A nanobody against an alphaproteobacterial acyl carrier protein

The target is an acyl carrier protein from Alphaproteobacteria, a member of the family that holds growing acyl chains during fatty acid synthesis.

Target sequence: MNMDTVSERMSRVMAAKMQVAPDRITSSARLDELGATSIDMVETIMALEDEFKVEIPDAAAEKFHTVGDVEAFLSSRERMKRESSETAPGPNLAR

Starting nanobody: QVQLQESGGGLVQAGDSLRLSCTTSGSTLSSYYMGWFRQAPGEEREFGASISSSGRTIYADSVKGRFTISRDNAKNTVYLQMNSLKAEDTAVYYCAAGRRRGLHLLKRVDYWGQGTQVTVSS

Predicted starting complex, target first:
């Protein structure tokens, strides 16, 4: 069970993959200023896909310039997943 | 069903340049991540460079600044321009294609070429 926010989960993945202190991972921080190599950035995106169980298309990833951009994308996908599970069909025909 | 064929390998002197090409006759490459790996005798196949379907590139540290990957989707061709070649660049070079990001990892490669030998004499 994980009650952490999208931001907390994202920041933990970013800190581990980019090897930066968590306090540098602020919404306005630029991804290219966090010291990540291009390989580190690709692996960070892969790890975020695994953590959040989402696909991040190349078109979306190309628009990621700040930590806030990544957070906004992940938050939107997490909301869609929550809304989908709230409306998912159940065994209501069993009656 | 992607069949990749490399060309352009050969024997060169240290300091020389060489351009490798990779083509396919079985599918278009425009939607694939494309890359180059290399393998020296007795070593594991190692990542060199890759390029996304949109043209974003990544490079291994050992070749960064010396090698340039590019693609020409109209010709279904990927290139590796190798400058300032060193003896340690001697290897069989393999073209690679994959459907997902992370082509620097062997597990992400879906199709391999046959390989082309590059030998750099000192």
């Amino acid at each position: 069970m994980n009650m952490d926010t999208v931001s907390e989960r994202m920041s933990r993945v970013m800190a581990a993959k980019m090897q930066v202190a968590p306090d540098r991972i602020t919404s306005s921080a630029r991804l290219d200023e966090l010291g990540a190599t291009s390989i580190d950035m690709v692996e960070t995106i892969m790890a975020l896909e695994d953590e959040f169980k989402v696909e991040i298309p190349d078109a979306a990833a190309e628009k990621f310039h700040t930590v806030g951009d990544v957070e906004a994308f992940l938050s939107s996908r997490e909301r869609m997943k929550r809304e989908s599970s709230e409306t998912a069909p159940g065994p209501n025909l069993a009656r | 069903q992607v069949q990749l064929q490399e060309s352009g390998g050969g024997l060169v002197q240290a300091g020389d340049s060489l351009r490798l090409s990779c083509t396919t006759s079985g599918s278009t490459l425009s939607s694939y991540y494309m890359g180059w790996f290399r393998q020296a005798p007795g070593e594991e196949r190692e990542f060199g460079a890759s390029i996304s379907s949109s043209g974003r590139t990544i490079y291994a540290d050992s070749v960064k600044g010396r090698f340039t990957i590019s693609r020409d989707n109209a010709k279904n061709t990927v290139y590796l321009q190798m400058n300032s070649l060193k003896a340690e660049d001697t290897a069989v070079y393999y073209c690679a294609a994959g459907r997902r990001r992370g082509l620097h990892l062997l597990k992400r490669v879906d199709y391999w070429g046959q390989g082309t030998q590059v030998t750099v004499s000192s």

The site is mostly helical. It includes a hydrophobic patch formed by the target's Ile39, Val42, Ile45 and Met46, along with its acidic Glu43, Glu49, Asp58 and Glu62. All structures and binding effects described here are predicted by computation, not measured.

The binder is a 122-residue VHH, numbered sequentially rather than by an antibody scheme. Each mutant is compared with the parent sequence, the best design up to that point.

1. The I58L+H104Y mutant is predicted to bind more weakly than the starting sequence. In CDR2, Ile58 rests against the target's Ser38, Ile39 and Val42, whereas leucine keeps only Ser38. In CDR3, tyrosine preserves the hydrogen bond from His104 to the target's Glu43 but leaves Ile39 and Val42. The binder's Ser53 gains a hydrogen bond to the target's Asp58, which apparently cannot offset the lost hydrophobic packing.

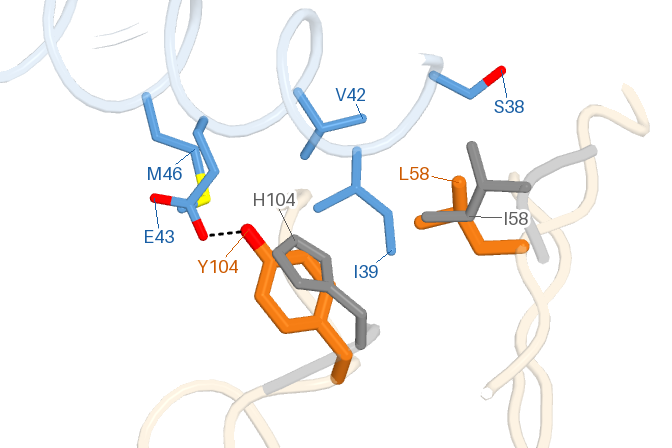
I58L+H104Y near the target's Ser38, Ile39, Val42 and Glu43, with old side chains in gray, new ones in orange and target residues in blue. Only one of the repeated predictions is pictured each time, with dashes for its possible hydrogen bonds; the description keeps to bonds found in a majority of the models.

2. With L105N, predicted binding is weaker. Leu105 in CDR3 only grazes the target's Glu43 and Met46, and asparagine makes no lasting contact. Even this marginal touch seems to be worth something.

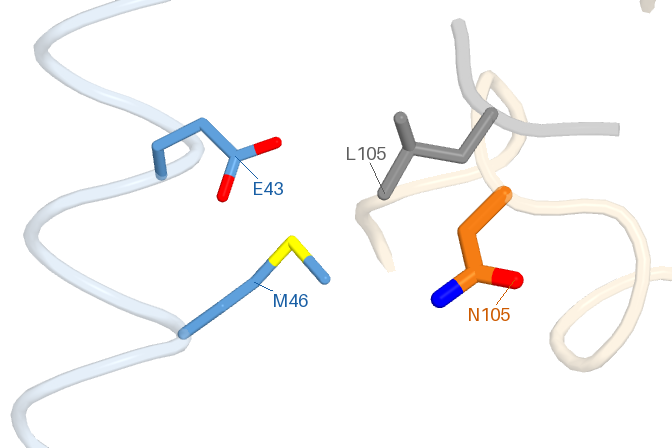
L105N beside the target's Glu43 and Met46.

3. M34L+G102D is predicted to bind much more weakly, and no reliable complex emerges. Met34 in CDR1 has no consistent target contact, while Gly102 in CDR3 brushes the target's Val42 and Met46. Aspartate could put a charge against that hydrophobic surface or strain the loop, but the two edits cannot be separated.

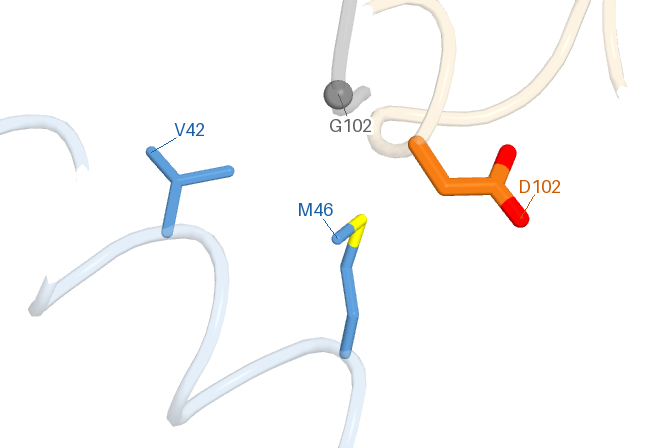
G102D beside the target's Val42 and Met46.

4. S54D+R101S gives far weaker predicted binding, with no dependable placement on the target. In the parent sequence, Ser54 in CDR2 hydrogen-bonds to the target's Glu62. Arg101 in CDR3 lies against the target's Ile45 and Met46, forms salt bridges with Glu49 and Asp58, and hydrogen-bonds to the Ile56 backbone. Serine is too short and uncharged to do all this, and aspartate at 54 may be repelled by Glu62.

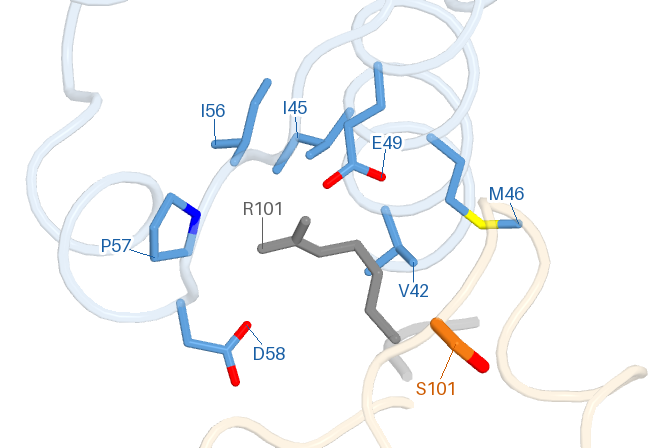
R101S, laid onto the parent's pose, near the target's Ile45, Met46, Glu49, Ile56 and Asp58.

5. S52R leaves predicted binding about the same. Ser52 in CDR2 makes only glancing contact with the target's Asp58, and arginine turns this into a salt bridge. The cost of desolvating and ordering the long side chain may cancel the gain. The starting sequence remains the parent.

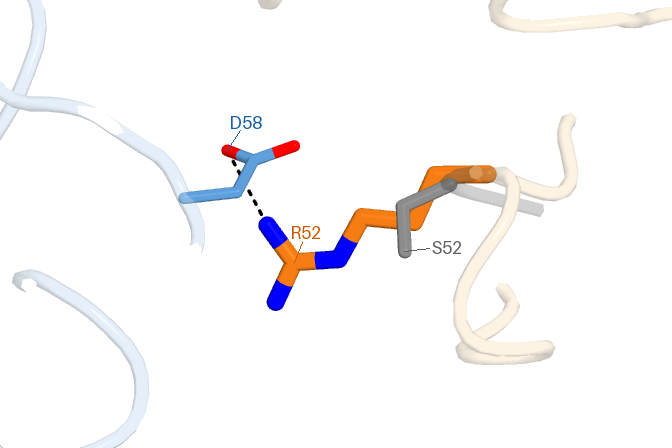
S52R beside the target's Asp58.

6. L29F+L105R is predicted to bind more tightly and becomes the parent sequence. Position 29 in CDR1 stays clear of the target with either residue. Arg105 replaces leucine's faint contacts with a salt bridge to the target's Glu43 and packing against Met46, although it also approaches the like-charged Lys17. Arginine is the likelier source of the gain, but an indirect effect of Phe29 remains possible.

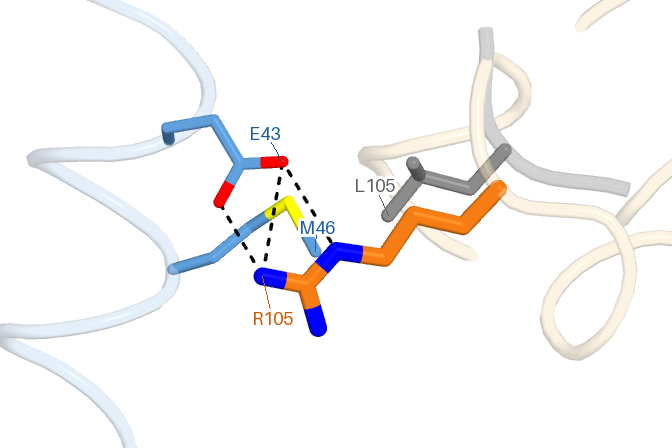
L105R beside the target's Glu43 and Met46.

7. For S52G+S53F, predicted binding is weaker. Both CDR2 serines skim the target's Asp58. Glycine loses that contact, and phenylalanine makes no more of it than serine does. The contacts change too little to explain the result, though glycine may loosen the loop.

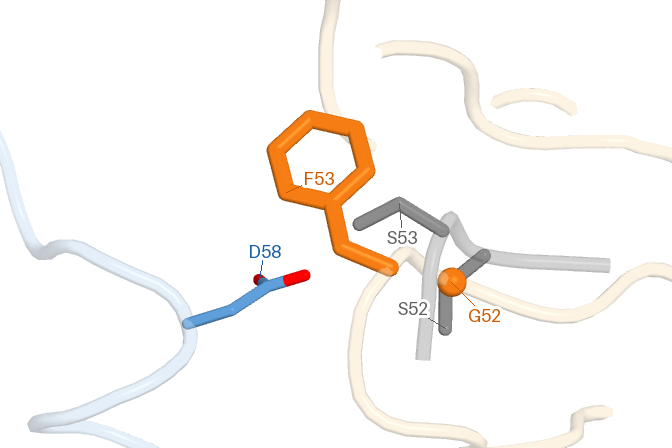
S52G+S53F beside the target's Asp58.

8. Y33I+R101Y is predicted to bind far more weakly and yields no trustworthy binding geometry. Isoleucine cannot make the hydrogen bond that Tyr33 in CDR1 offers the target's Asp58, and tyrosine at 101 cannot form salt bridges with Glu49 or Asp58. Either loss, or both, could be responsible.

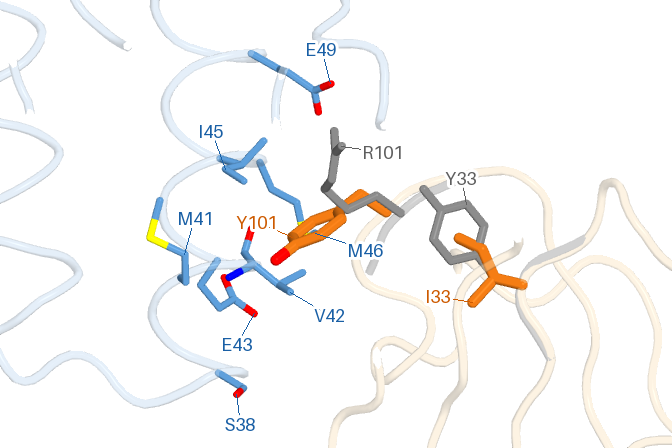
Y33I+R101Y, laid onto the parent's pose, near the target's Val42, Ile45, Met46 and Glu49.

9. Predicted binding is much weaker for Y33F+R108Q, which also lacks a reliable pose. Phenylalanine removes just the hydroxyl that bonds to the target's Asp58. Arg108 in CDR3 has only fleeting contact with the target's Met46, which makes the hydroxyl a natural suspect. Glutamine also removes a positive charge near an acidic surface, however, so the cause stays open.

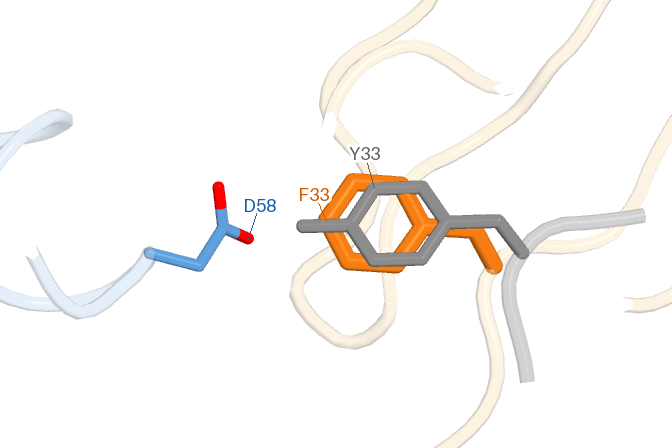
Y33F beside the target's Asp58.

10. Y59F+R101F is predicted to bind more weakly. Position 59 in CDR2 grazes the target's Ile39 either way. Phe101 packs against the target's Val42, Ile45, Ile56, Asp58 and Ala61 but gives up the salt bridges, the backbone hydrogen bond and Met46. The binder's Tyr33, Ser52 and Ser54 gain contacts with Asp58, while His104 leaves Val42. Aromatic packing appears to be an incomplete substitute for the charge.

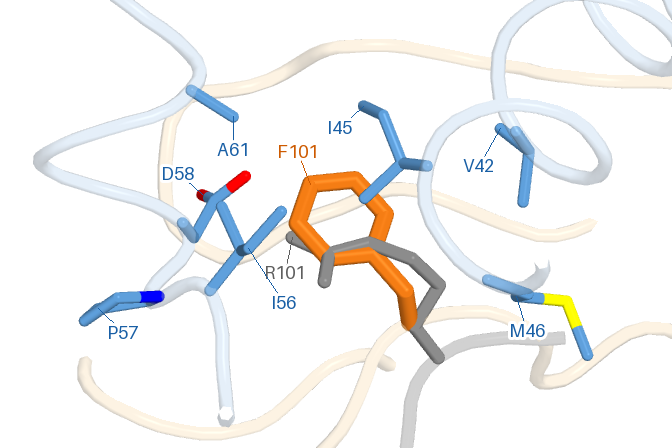
R101F among the target's Val42, Ile45, Ile56, Asp58 and Ala61.

11. With Y33R+R101Q, predicted binding is far weaker. Gln101 keeps the target's Ile45 and the Ile56 backbone and hydrogen-bonds to Asp58, but loses its salt bridges and its packing on Val42 and Met46. The binder's Arg33 now pairs with Asp58, and its Arg108 with Glu49. The same target acids therefore still have partners, which suggests that the placement of the charge, and the packing around it, matter.

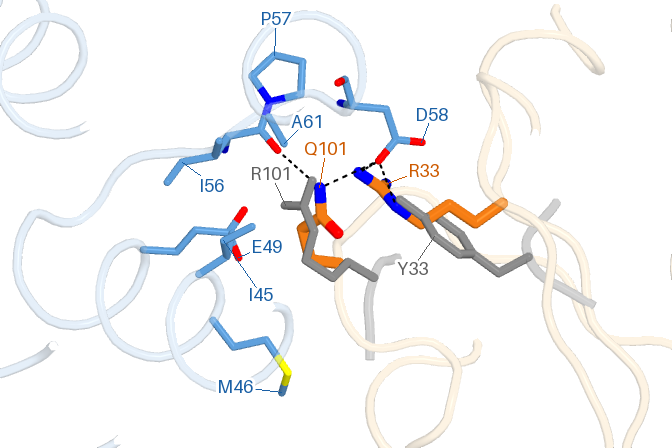
Y33R+R101Q near the target's Ile45, Glu49, Ile56 and Asp58.

12. R101K makes little difference to predicted binding, and the parent sequence stands. Lysine retains the Glu49 salt bridge, the Ile56 backbone bond and packing on Ile45 and Met46 of the target. It loses Val42 and the Asp58 salt bridge, while the binder's Tyr33 settles against Asp58. A positive tip on a long aliphatic stem seems to be what counts.

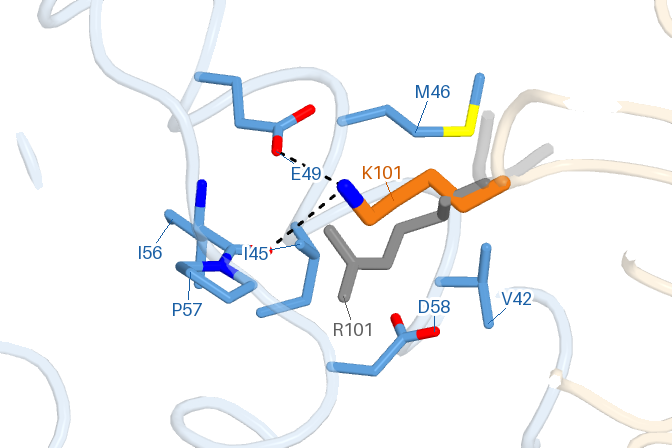
R101K among the target's Ile45, Met46, Glu49, Ile56 and Asp58.

13. S52W is predicted to bind more tightly and is carried forward. Where serine scarcely reaches the target's Asp58, the indole lies across Asp58, Ala61 and Glu62. The binder's Tyr33 also packs against Asp58, and its Tyr59 backbone gains a hydrogen bond to the target's Ser38. Since arginine brings no gain here, covering surface seems more useful than adding charge.

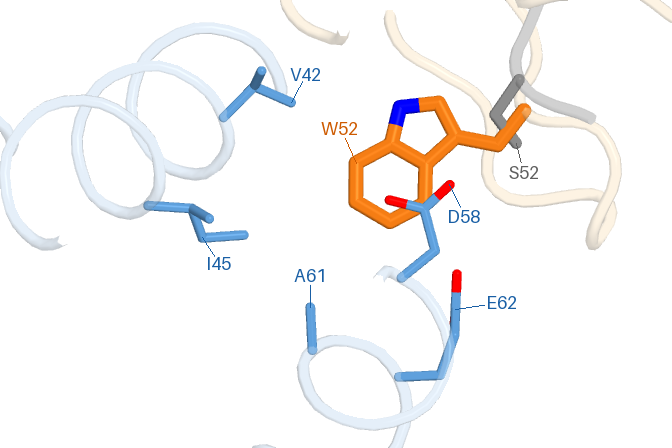
S52W near the target's Asp58, Ala61 and Glu62.

14. W52S+R105S makes predicted binding much weaker. Ser52 gives up the indole's packing, and Ser105 reaches neither the target's Glu43 nor Met46. The salt bridge from the binder's Arg56 to Glu62 and the Tyr59 backbone bond to Ser38 also disappear. The previous mutant shows that tryptophan is favored over serine, and losing Arg105 probably adds to the drop.

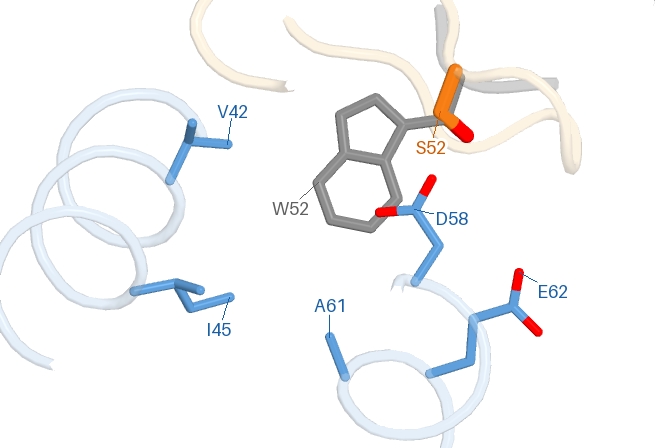
W52S near the target's Asp58, Ala61 and Glu62.

15. Predicted binding is essentially unchanged by W52Y+I58V, so neither edit is kept. Tyr52 packs against the target's Asp58 but not Ala61 or Glu62, and Val58 holds Ser38, Ile39 and Val42 as isoleucine does. A smaller aromatic at 52 and a smaller β-branched residue at 58 appear tolerable, at least together.

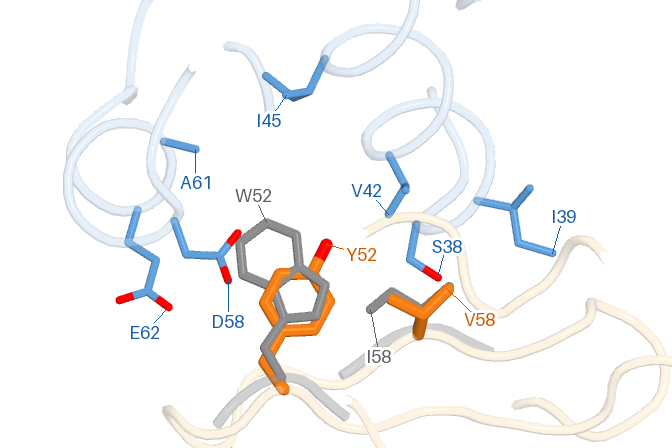
W52Y+I58V near the target's Ser38, Ile39, Val42, Asp58, Ala61 and Glu62.

16. S54T+R101K is predicted to bind more tightly and becomes the parent sequence. Thr54 keeps the hydrogen bond to the target's Glu62 and adds packing against Asp58 and Glu62. Lys101 now forms salt bridges with both Glu49 and Asp58, and the binder's Trp52 takes up the Val42 contact that Arg101 leaves. R101K alone is neutral in an earlier parent, which points to threonine's methyl group, but lysine may also fit better alongside tryptophan.

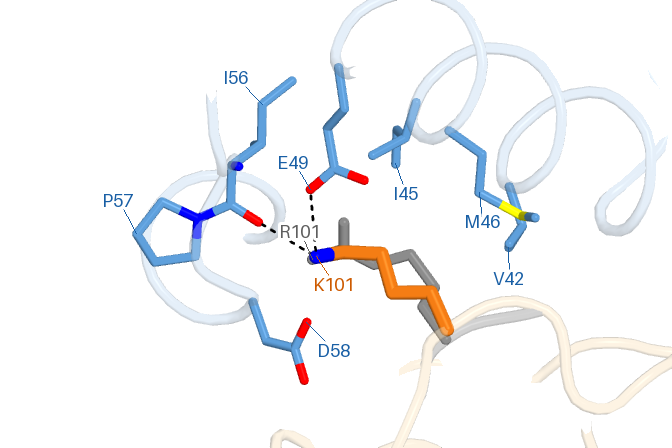
R101K among the target's Val42, Ile45, Met46, Glu49, Ile56 and Asp58.

17. For K101F, predicted binding is far weaker. The ring keeps the target's Ile45 and Met46 but loses the salt bridges and the Ile56 backbone bond. The binder's Arg100 pairs with the target's Glu49 and Glu55 instead, while Trp52 leaves Val42 and Thr54 leaves Asp58. As a lone edit, this is the clearest evidence that hydrophobic packing is not enough at 101.

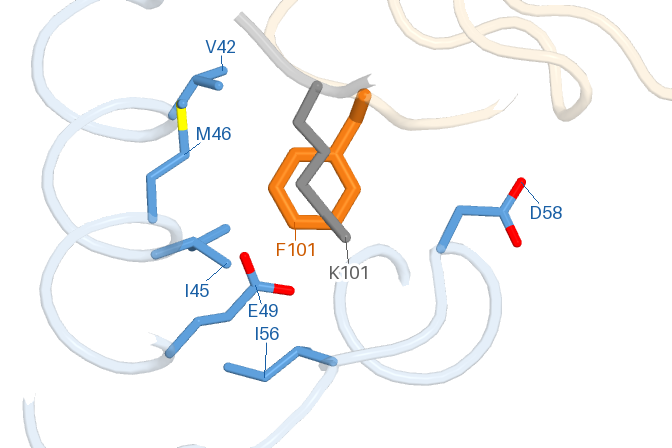
K101F among the target's Ile45, Met46, Glu49, Ile56 and Asp58.

18. Y33N+K101N is predicted to bind much more weakly. Asn33 still hydrogen-bonds to the target's Asp58 but no longer packs against it, and Asn101 keeps only the Ile56 backbone bond. The binder's Ser53 and Trp52 gain contacts, while Arg56 and Tyr59 lose hydrogen bonds to the target's Ala61 and Ser38. Short amides apparently cannot stand in for the ring and the long cation.

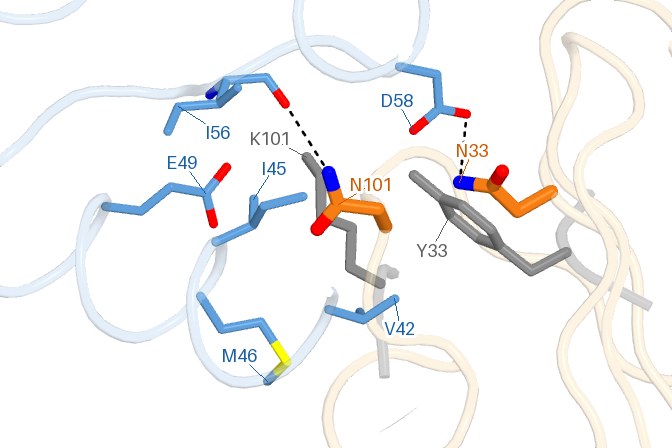
Y33N+K101N near the target's Ile45, Met46, Glu49, Ile56 and Asp58.

19. I58M+R105A gives much weaker predicted binding. Met58 touches the same target residues as isoleucine. Ala105 loses the Glu43 salt bridge and the Met46 packing, and the neighboring His104 slips off the target's Val42. The contacts point to the loss of arginine, although methionine's flexibility could contribute.

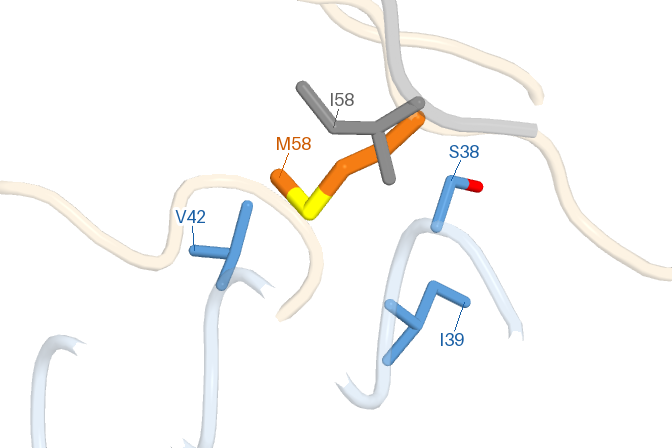
I58M beside the target's Ser38, Ile39 and Val42.

The best design is mutant 16, which carries L29F+S52W+S54T+R101K+L105R. It is predicted to bind far more tightly than the starting nanobody, with a confidently modelled interface.

Final sequence: QVQLQESGGGLVQAGDSLRLSCTTSGSTFSSYYMGWFRQAPGEEREFGASIWSTGRTIYADSVKGRFTISRDNAKNTVYLQMNSLKAEDTAVYYCAAGRRKGLHRLKRVDYWGQGTQVTVSS

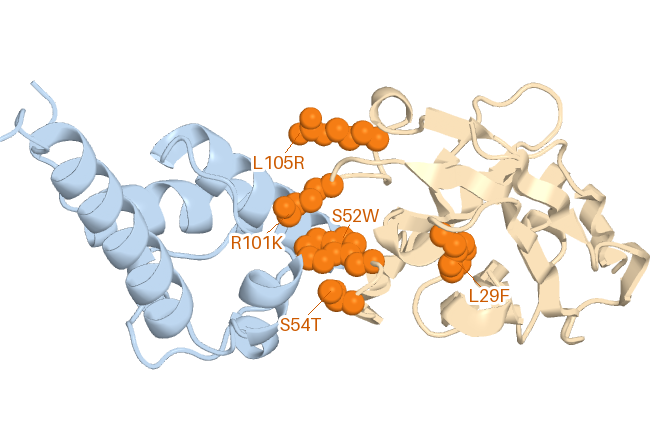
The final complex, with the target in pale blue, the binder in pale orange and side chains that differ from the start as orange spheres.

Against this target, the predictions favor side chains that combine packing with a well-placed charge or hydrogen bond. Binder position 101 is best served by lysine or arginine, lying across the target's Ile45 and Met46 to reach Glu49, Asp58 and the Ile56 backbone. Arginine at 105 does a similar job with Met46 and Glu43. Around the target's Asp58, Ala61 and Glu62, the favored binder residues are Tyr33, a large aromatic such as Trp52, and Thr54, supported by Arg56. The target's Ile39 and Val42 are best kept covered by His104 and a β-branched residue at 58, with framework Phe47 against Ile39.

The predictions disfavor neutral residues at 101 and small ones at 105. Replacing Tyr33 or adding aspartate at 54 or 102 also looks risky, although those edits appear only in pairs. Extra salt bridges are not enough in themselves: they bring no predicted gain at 52, and they do not rescue designs that lack the positive charge at 101.